# Shaping a nanobody against a MazZ domain protein

The starting design is a 122-residue nanobody set against a helix and neighbouring loops of its target, a dATP/dGTP diphosphohydrolase MazZ domain-containing protein from Gammaproteobacteria. All structures and binding changes here are computed, not measured.

Target sequence, possibly one domain of the protein: MMREDTYPGLEADDFGGMTPIGNTIRDAWAFGLLPEGETCGGWTLRALQRVHEQVVAVWEDCEYDTARLPAEWRAAHERIHMAAIARALELGWKPEERELPPVPKPGGRD

Starting nanobody: DVQLVESGGGSVQAGGSLRLSCAASGRTLSNVVMAWFRQAPGKEREFVVAIVDSIGETSYADSVKGRFTISVDNAKDTVYLQMNSLKPEDTAVYYCAALKLLNRGGGFEQYWGLGTQVTVSS

Folding the sequences together gives this model.
Amino acid sequence: MMREDTYPGLEADDFGGMTPIGNTIRDAWAFGLLPEGETCGGWTLRALQRVHEQVVAVWEDCEYDTARLPAEWRAAHERIHMAAIARALELGWKPEERELPPVPKPGGRD
Amino acid sequence: DVQLVESGGGSVQAGGSLRLSCAASGRTLSNVVMAWFRQAPGKEREFVVAIVDSIGETSYADSVKGRFTISVDNAKDTVYLQMNSLKPEDTAVYYCAALKLLNRGGGFEQYWGLGTQVTVSS
Repeated sequence: MMREDTYPGLEADDFGGMTPIGNTIRDAWAFGLLPEGETCGGWTLRALQRVHEQVVAVWEDCEYDTARLPAEWRAAHERIHMAAIARALELGWKPEERELPPVPKPGGRD
Repeated sequence: DVQLVESGGGSVQAGGSLRLSCAASGRTLSNVVMAWFRQAPGKEREFVVAIVDSIGETSYADSVKGRFTISVDNAKDTVYLQMNSLKPEDTAVYYCAALKLLNRGGGFEQYWGLGTQVTVSS
């Protein structure tokens, strides 16, 4: 039978979790909703959806502004996500390359 | 805004050393992932090294481990890449990058230098 959909865990996710589920898990670490280091391997997508809902509630309470998070959560969020970016780069993740803003042209124009 | 200026590139014989510098403006090194990438002619840009100085973490591409060392001088807002035991396959334009988290969930801004050429002759 088609199998209950489960998450393979952050380590098996694209570039160590550079995905919406991975971002949710890391936010949950930062907000104390999951113990830091919980990779959610083998968790059902339904269970992860419940975590996502808790994470969204935190973001809605701060209007998606990290400066409005409690100081401990903001610091953890920064540390956790910077570490994830560095790991992803090591694993071959490429930052979005398309559509860099044009360099402003010197002088007048056209 | 963060502006990045690379320097220190040049030509060297295989086995030689070079030290690249990336001067950052805007005082960003404590809350930013700093990285070096390189691009050889006809190839995709590839990761070389990243540092998150605020948490003491570094990550190196396998092809440069043991030969390249990244460091930060916070007094000068400058990141260095010491490149030893250089090989012809290290020939590339080297780019410094800064990845700064947004003040909102799930996003970052990226800043790139214009690059510095490194050429390693056999």

Numbering runs sequentially along each chain and follows no antibody scheme. The binder's V33, F47, V52 and I55 cover the target helix from R79 to E90. In the binder's CDR3 loop, L99 and F108 share a hydrophobic patch formed by target I85, W93 and P95, while L101 rests on target E78, H81 and M82. Polar links include a salt bridge from binder E44 to target K94 and backbone hydrogen bonds from binder N103 to target T66.

Each trial makes replacements in the baseline, the best binder so far, and is compared with it.

## Trial 1: A35R

Binder A35, in CDR1, only grazes target L89. What does a long, charged arginine do here?

Result: It is predicted to be severely damaging. The arginine lies against target L89, but the nanobody shifts, and its F47 loses that leucine while its E44 loses the salt bridge to target K94. The site probably lacks room for a long polar side chain.

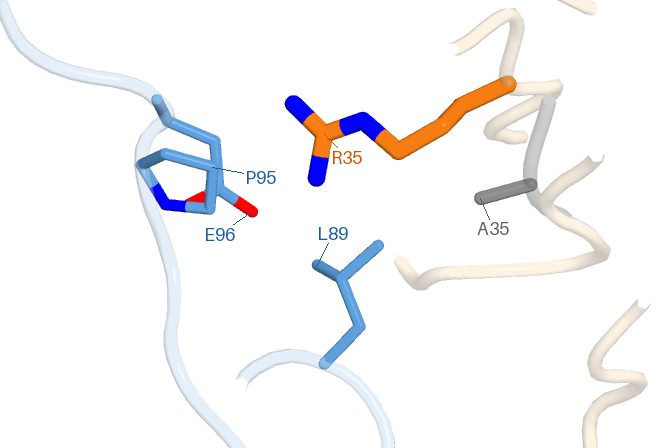
A35R near target L89, P95 and E96, with the old side chain gray, the new one orange and target residues blue. Throughout, dashed lines are the polar contacts of just the one model drawn; the text follows the consensus of the predictions, so the two can differ.

## Trial 2: L101R

Binder L101 rests on target E78, H81 and M82. How does arginine compare?

Result: It is predicted to diminish binding. The arginine keeps target H81, reaches N23 and forms a salt bridge with D27, but leaves E78 and M82. The new charge pair apparently cannot repay the lost packing on the helix.

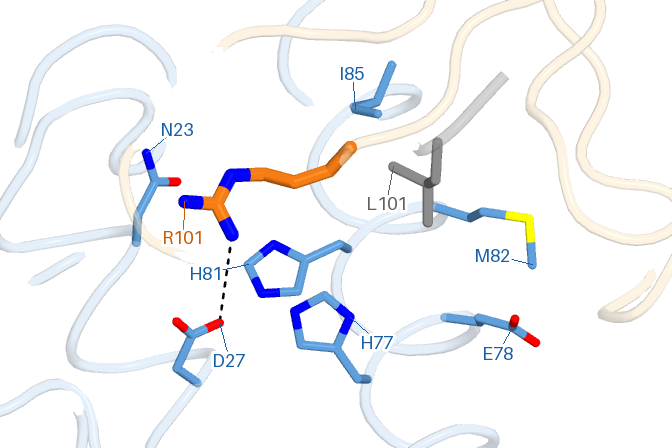
L101R among target N23, D27, E78, H81 and M82.

## Trial 3: A35Q+R104E

Binder A35 brushes target L89, and binder R104 in CDR3 skims target W59, Y64 and T66. What follows from glutamine at the first and a charge reversal at the second?

Result: The pair is predicted to diminish binding sharply. No reliable pose emerges, so contacts cannot explain the loss. Crowding at position 35 would fit trial 1, but either replacement could be responsible.

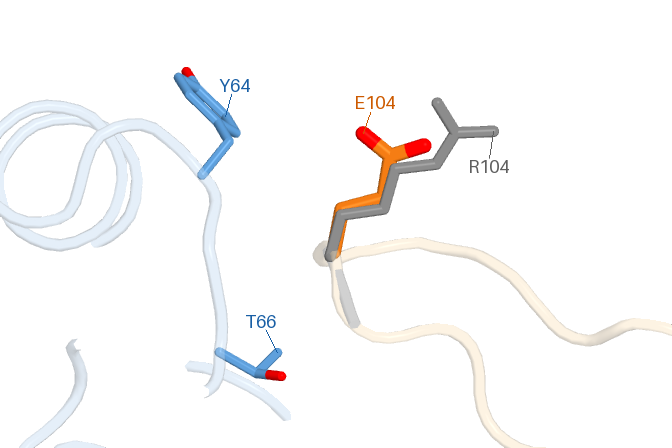
R104E, laid onto the baseline's pose, beside target Y64 and T66.

## Trial 4: Q110Y

Binder Q110, in CDR3, leans on target P95 and hydrogen-bonds to the backbone of E96. What if it becomes tyrosine?

Result: This replacement is predicted to be damaging. The tyrosine meets target P95, E96 and G108, but the hydrogen bond disappears and the pose moves. The rigid ring may be too bulky for the original fit.

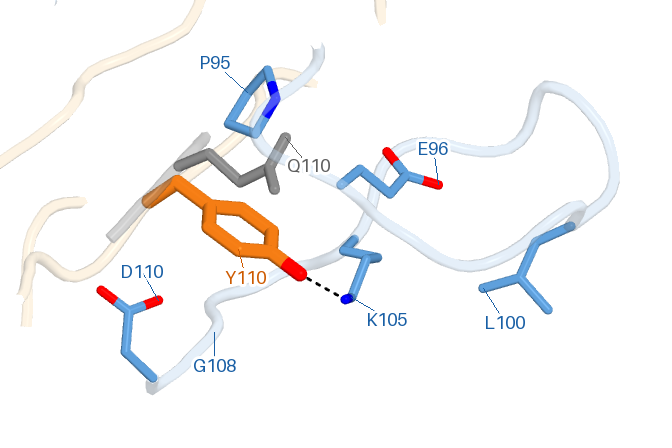
Q110Y with target P95, E96 and G108.

## Trial 5: N103I

Binder N103 holds target T66 through its backbone. Does a switch to isoleucine matter?

Result: The switch is predicted to diminish binding. The backbone bonds survive, so the contacts offer no explanation. A branched, nonpolar side chain may suit this part of the loop less well than a polar one.

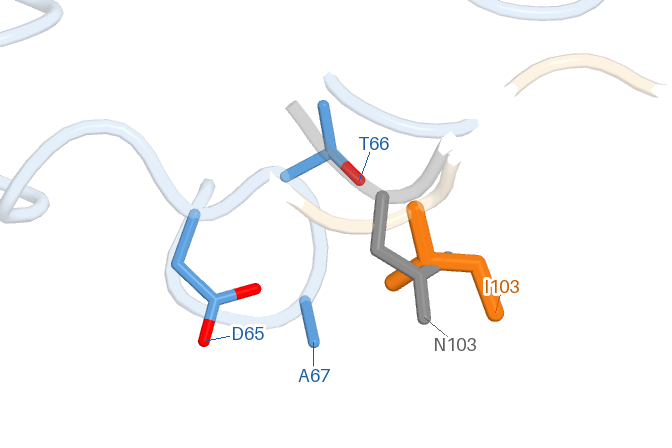
N103I beside target D65, T66 and A67.

## Trial 6: S59N+F108L

Binder S59, in CDR2, hydrogen-bonds to target E90, while binder F108 covers target I85, W93 and P95. How do asparagine and leucine fare in their places?

Result: Together they are predicted to be tolerated, and the baseline stays as it is. The asparagine keeps the bond to target E90 and adds contact with A86. The leucine holds target I85 and W93 but loses P95. Each seems to preserve its predecessor's main role.

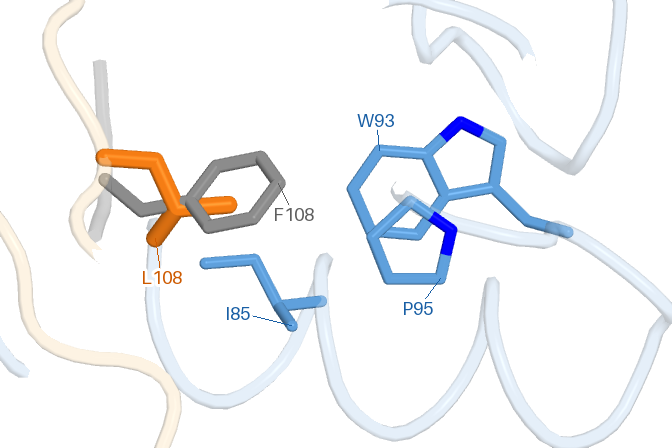
F108L against target I85, W93 and P95.

## Trial 7: N103D+Q110E

Binder N103 bonds to target T66, and binder Q110 meets target P95 and the E96 backbone. What happens when both turn acidic?

Result: Predicted binding is about the same, and neither replacement is kept. The hydrogen bonds persist at both sites. Binder E110 also presses against target E96, where repulsion between like charges may offset the added contact.

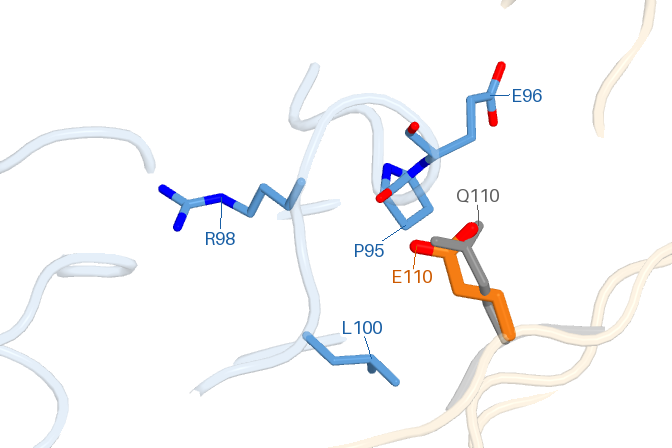
Q110E near target P95, E96 and R98.

## Trial 8: V32F

Binder V32, in CDR1, lies at the fringe of target M82. What does a larger phenylalanine bring?

Result: It is predicted to be damaging. The ring gains no real hold on target M82, while binder L101 trades target E78 and M82 for I85. The extra bulk seems to disturb packing nearby.

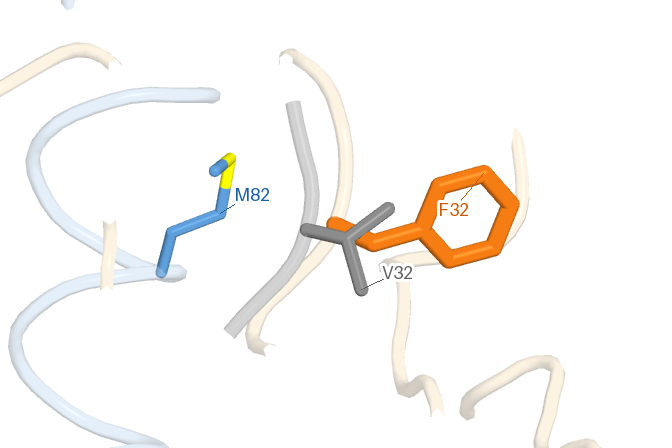
V32F beside target M82.

## Trial 9: S30K+L101R

Binder S30, in CDR1, scarcely reaches target M82, and binder L101 sits on target E78, H81 and M82. What comes of making both positively charged?

Result: The combination is predicted to diminish binding. The lysine finds no lasting partner, and the arginine again leaves target E78 and M82, this time without a salt bridge. Binder N103 also gives up target T66 for Y64. Since L101R is unfavorable alone, it plausibly contributes here.

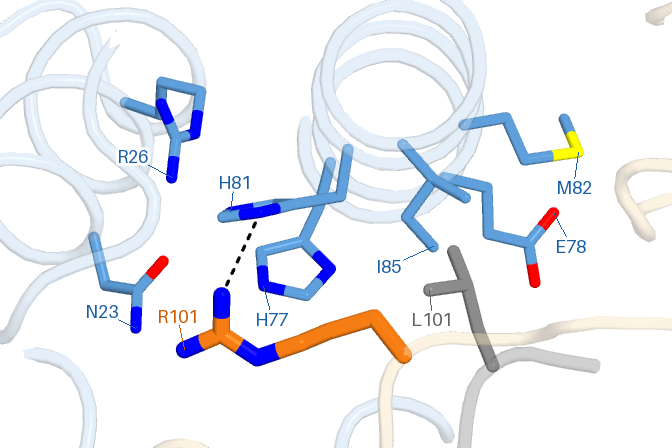
L101R with target N23, E78, H81 and M82.

## Trial 10: L99F+N103E

Binder L99 fits against target I85, W93 and P95, and binder N103 pairs with the backbone of target T66. What do phenylalanine and glutamate do here?

Result: They are predicted to boost binding, and both enter the baseline. Binder F99 contacts target I85, L89 and P95, though no longer W93, and binder F37 now meets target L89 too. The glutamate keeps the backbone bonds. Fuller hydrophobic packing is a plausible cause, but neither replacement is tested alone.

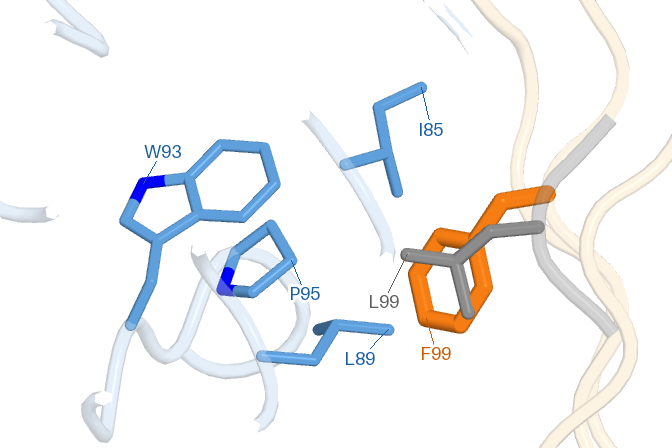
L99F among target I85, L89, W93 and P95.

## Trial 11: V32L+S54P

Binder V32 and S54, the latter in CDR2, each graze target M82. How does the design respond to leucine and proline?

Result: The pair is predicted to be damaging. The leucine still only skims target M82, and the proline makes no consistent contact. The pose shifts, and binder N31 loses a hydrogen bond to target E78. Added bulk at 32 or a stiffer backbone at 54 could be the cause.

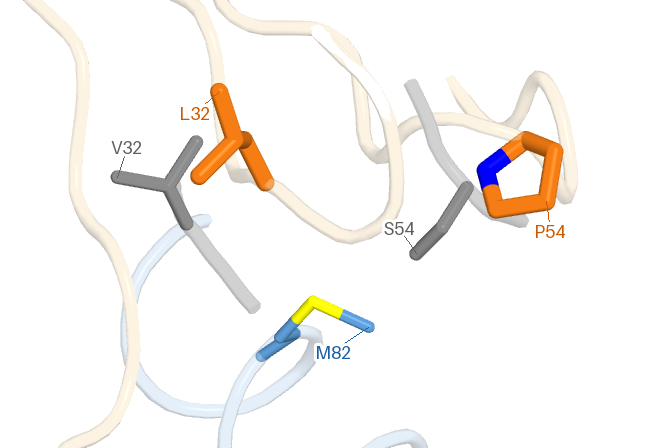
V32L+S54P around target M82.

## Trial 12: L102N+G105N

In CDR3, binder L102 brushes target T66, and binder G105 shares a backbone hydrogen bond with target Y64. What if both become asparagine?

Result: This is predicted to diminish binding. Position 102 stays marginal, position 105 loses its bond, and binder N31 parts from target E78. Glycine may permit a close backbone approach that asparagine cannot match, although L102N could share the cost.

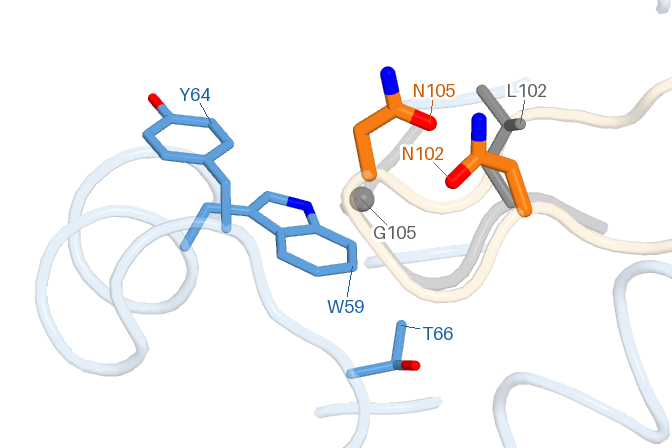
L102N+G105N near target W59, Y64 and T66.

## Trial 13: G106T+F108Y

Binder G106 lightly touches target W59, and binder F108 lies across target I85, W93 and P95. What do two hydroxyl-bearing side chains change?

Result: They are predicted to be advantageous, and both are carried forward. The threonine settles against target W59, while the tyrosine keeps target I85 and W93 but not P95. Threonine may fill space that glycine leaves empty, though the two effects cannot be separated.

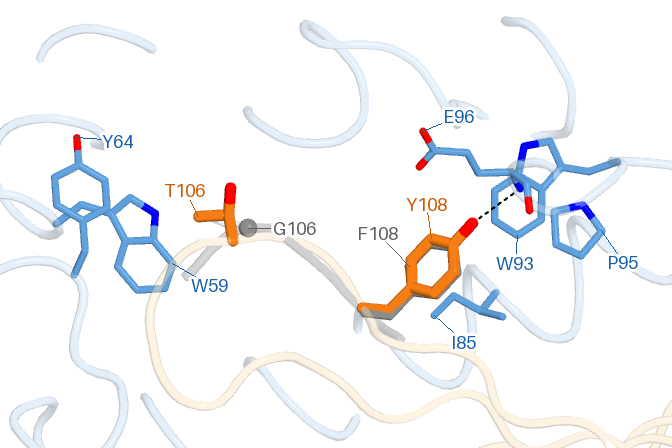
G106T+F108Y with target W59, I85, W93 and P95.

## Trial 14: Q110L

In this baseline, binder Q110 hydrogen-bonds to the backbone of target E96. How does nonpolar leucine compare?

Result: Leucine is predicted to boost binding and joins the baseline. It exchanges the hydrogen bond for packing against target P95, and binder F99 gains target W93. Some other contacts lapse, including the bond from binder S59 to target E90. A moderately sized hydrophobic side chain probably suits the proline ring without the bulk of tyrosine.

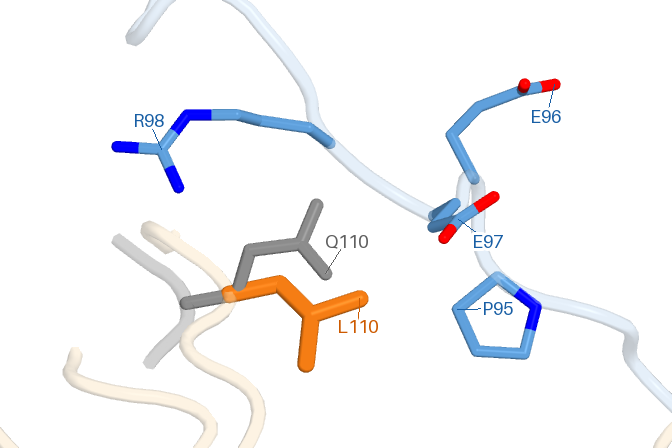
Q110L beside target P95 and E96.

## Trial 15: L101I

Binder L101 still contacts target E78, H81 and M82. Does its isomer isoleucine behave differently?

Result: The replacement is predicted to be tolerated, with no clear gain, so leucine stays. Isoleucine reaches the same target residues, suggesting that size and nonpolar character matter more here than branching.

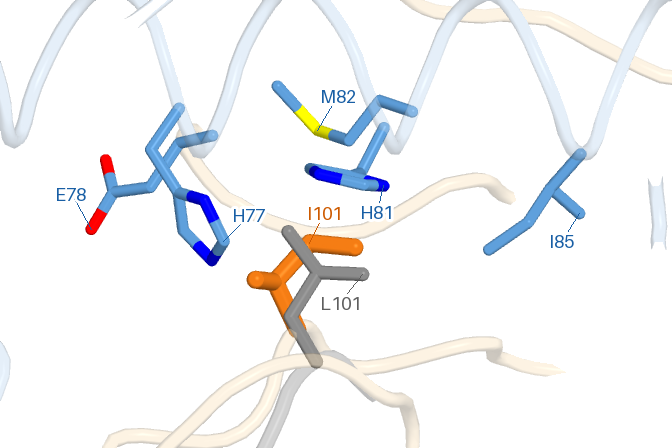
L101I against target E78, H81 and M82.

## Trial 16: E103A+R104G

Binder E103 bonds through its backbone to target T66, and binder R104 now hydrogen-bonds to the backbone of target E63. What is the effect of trimming both?

Result: The trimming is predicted to be damaging. Alanine keeps the bonds to target T66, but glycine loses target E63 and only skims Y64, D65 and T66. The missing bond, a floppier loop or lost polarity at 103 might each contribute.

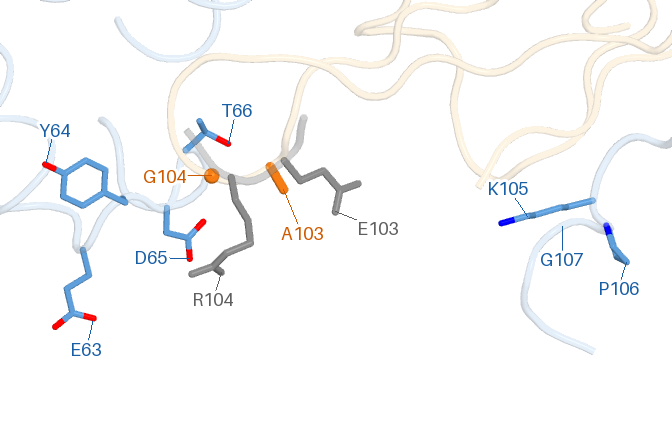
E103A+R104G along target E63, Y64, D65 and T66.

## Trial 17: Y108I+L110V

Binder Y108 rests on target I85 and W93, and binder L110 on target P95. How do smaller, branched side chains fare?

Result: They are predicted to diminish binding. Valine retains target P95, but isoleucine loses target W93. Binder T106 also loses contacts with target N23 and D27 that appear in this modelling of the baseline. Thinner coverage of the hydrophobic patch may outweigh a new salt bridge from binder R104 to target D65.

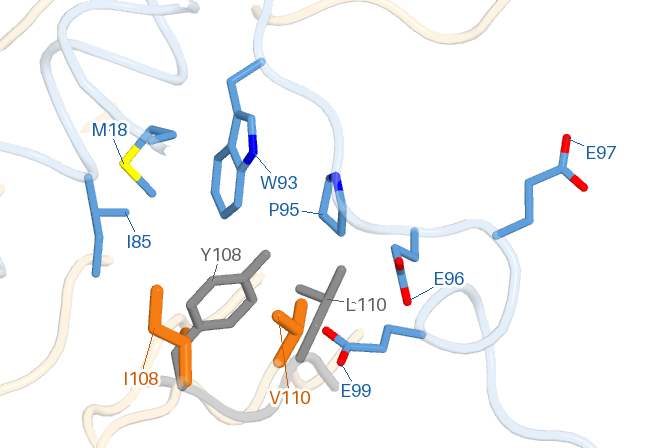
Y108I+L110V near target I85, W93 and P95.

## Trial 18: L101T+T106Y

Binder L101 lies on target E78, H81 and M82. Binder T106, as modelled here, nestles against target N23 and H81 and hydrogen-bonds to D27 and H77. What if the first shrinks to threonine and the second grows to tyrosine?

Result: The pair is predicted to be severely damaging. Binder T101 hardly reaches the helix, and binder Y106 keeps only target N23, without the hydrogen bonds. Weakening two anchors at once probably explains the size of the loss.

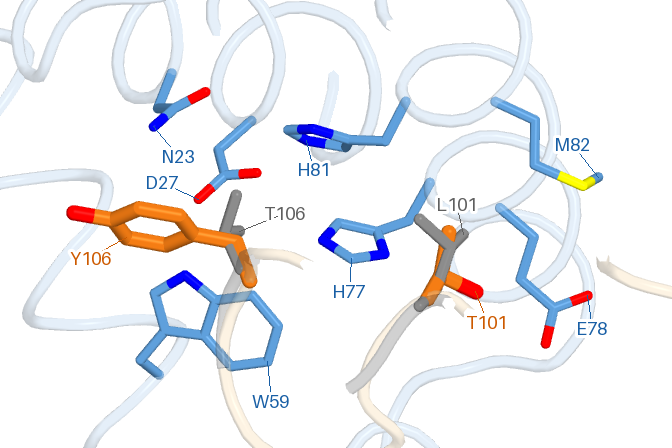
L101T+T106Y among target N23, D27, H77, E78, H81 and M82.

## The final design: L99F+N103E+G106T+F108Y+Q110L

The best design is the baseline set in trial 14. All its replacements lie in CDR3, its interface is modelled with confidence, and its predicted binding is far better than that of the start.

Final nanobody: DVQLVESGGGSVQAGGSLRLSCAASGRTLSNVVMAWFRQAPGKEREFVVAIVDSIGETSYADSVKGRFTISVDNAKDTVYLQMNSLKPEDTAVYYCAAFKLLERGTGYELYWGLGTQVTVSS

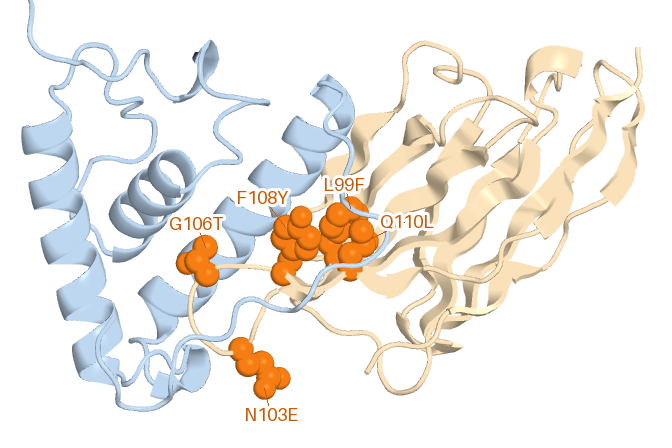
The whole final complex, with the target pale blue, the binder pale orange and side chains that differ from the start as orange spheres.

## What does this target want from a binder?

The predictions favor broad hydrophobic coverage of target I85, L89, W93 and P95. The binder supplies it with aromatic rings at 99 and 108 and leucine at 110, supported by framework F37 and F47. Among the retained replacements, only Q110L shows its benefit in isolation. Against target E78, H81 and M82, binder position 101 does best with leucine or isoleucine.

Along the target loop from E63 to T66, the favored contacts are hydrogen bonds to the backbone. The better designs keep a polar or acidic residue at binder position 103, arginine at 104 and glycine at 105. A compact threonine at 106 can reach target D27 and H77, although its modelled partners vary. Most of this evidence comes from paired replacements.

The predictions argue against long polar side chains at binder position 35, extra bulk at 32, arginine at 101, isoleucine at 103 and tyrosine at 110. They also disfavor giving up established hydrophobic packing to gain a salt bridge.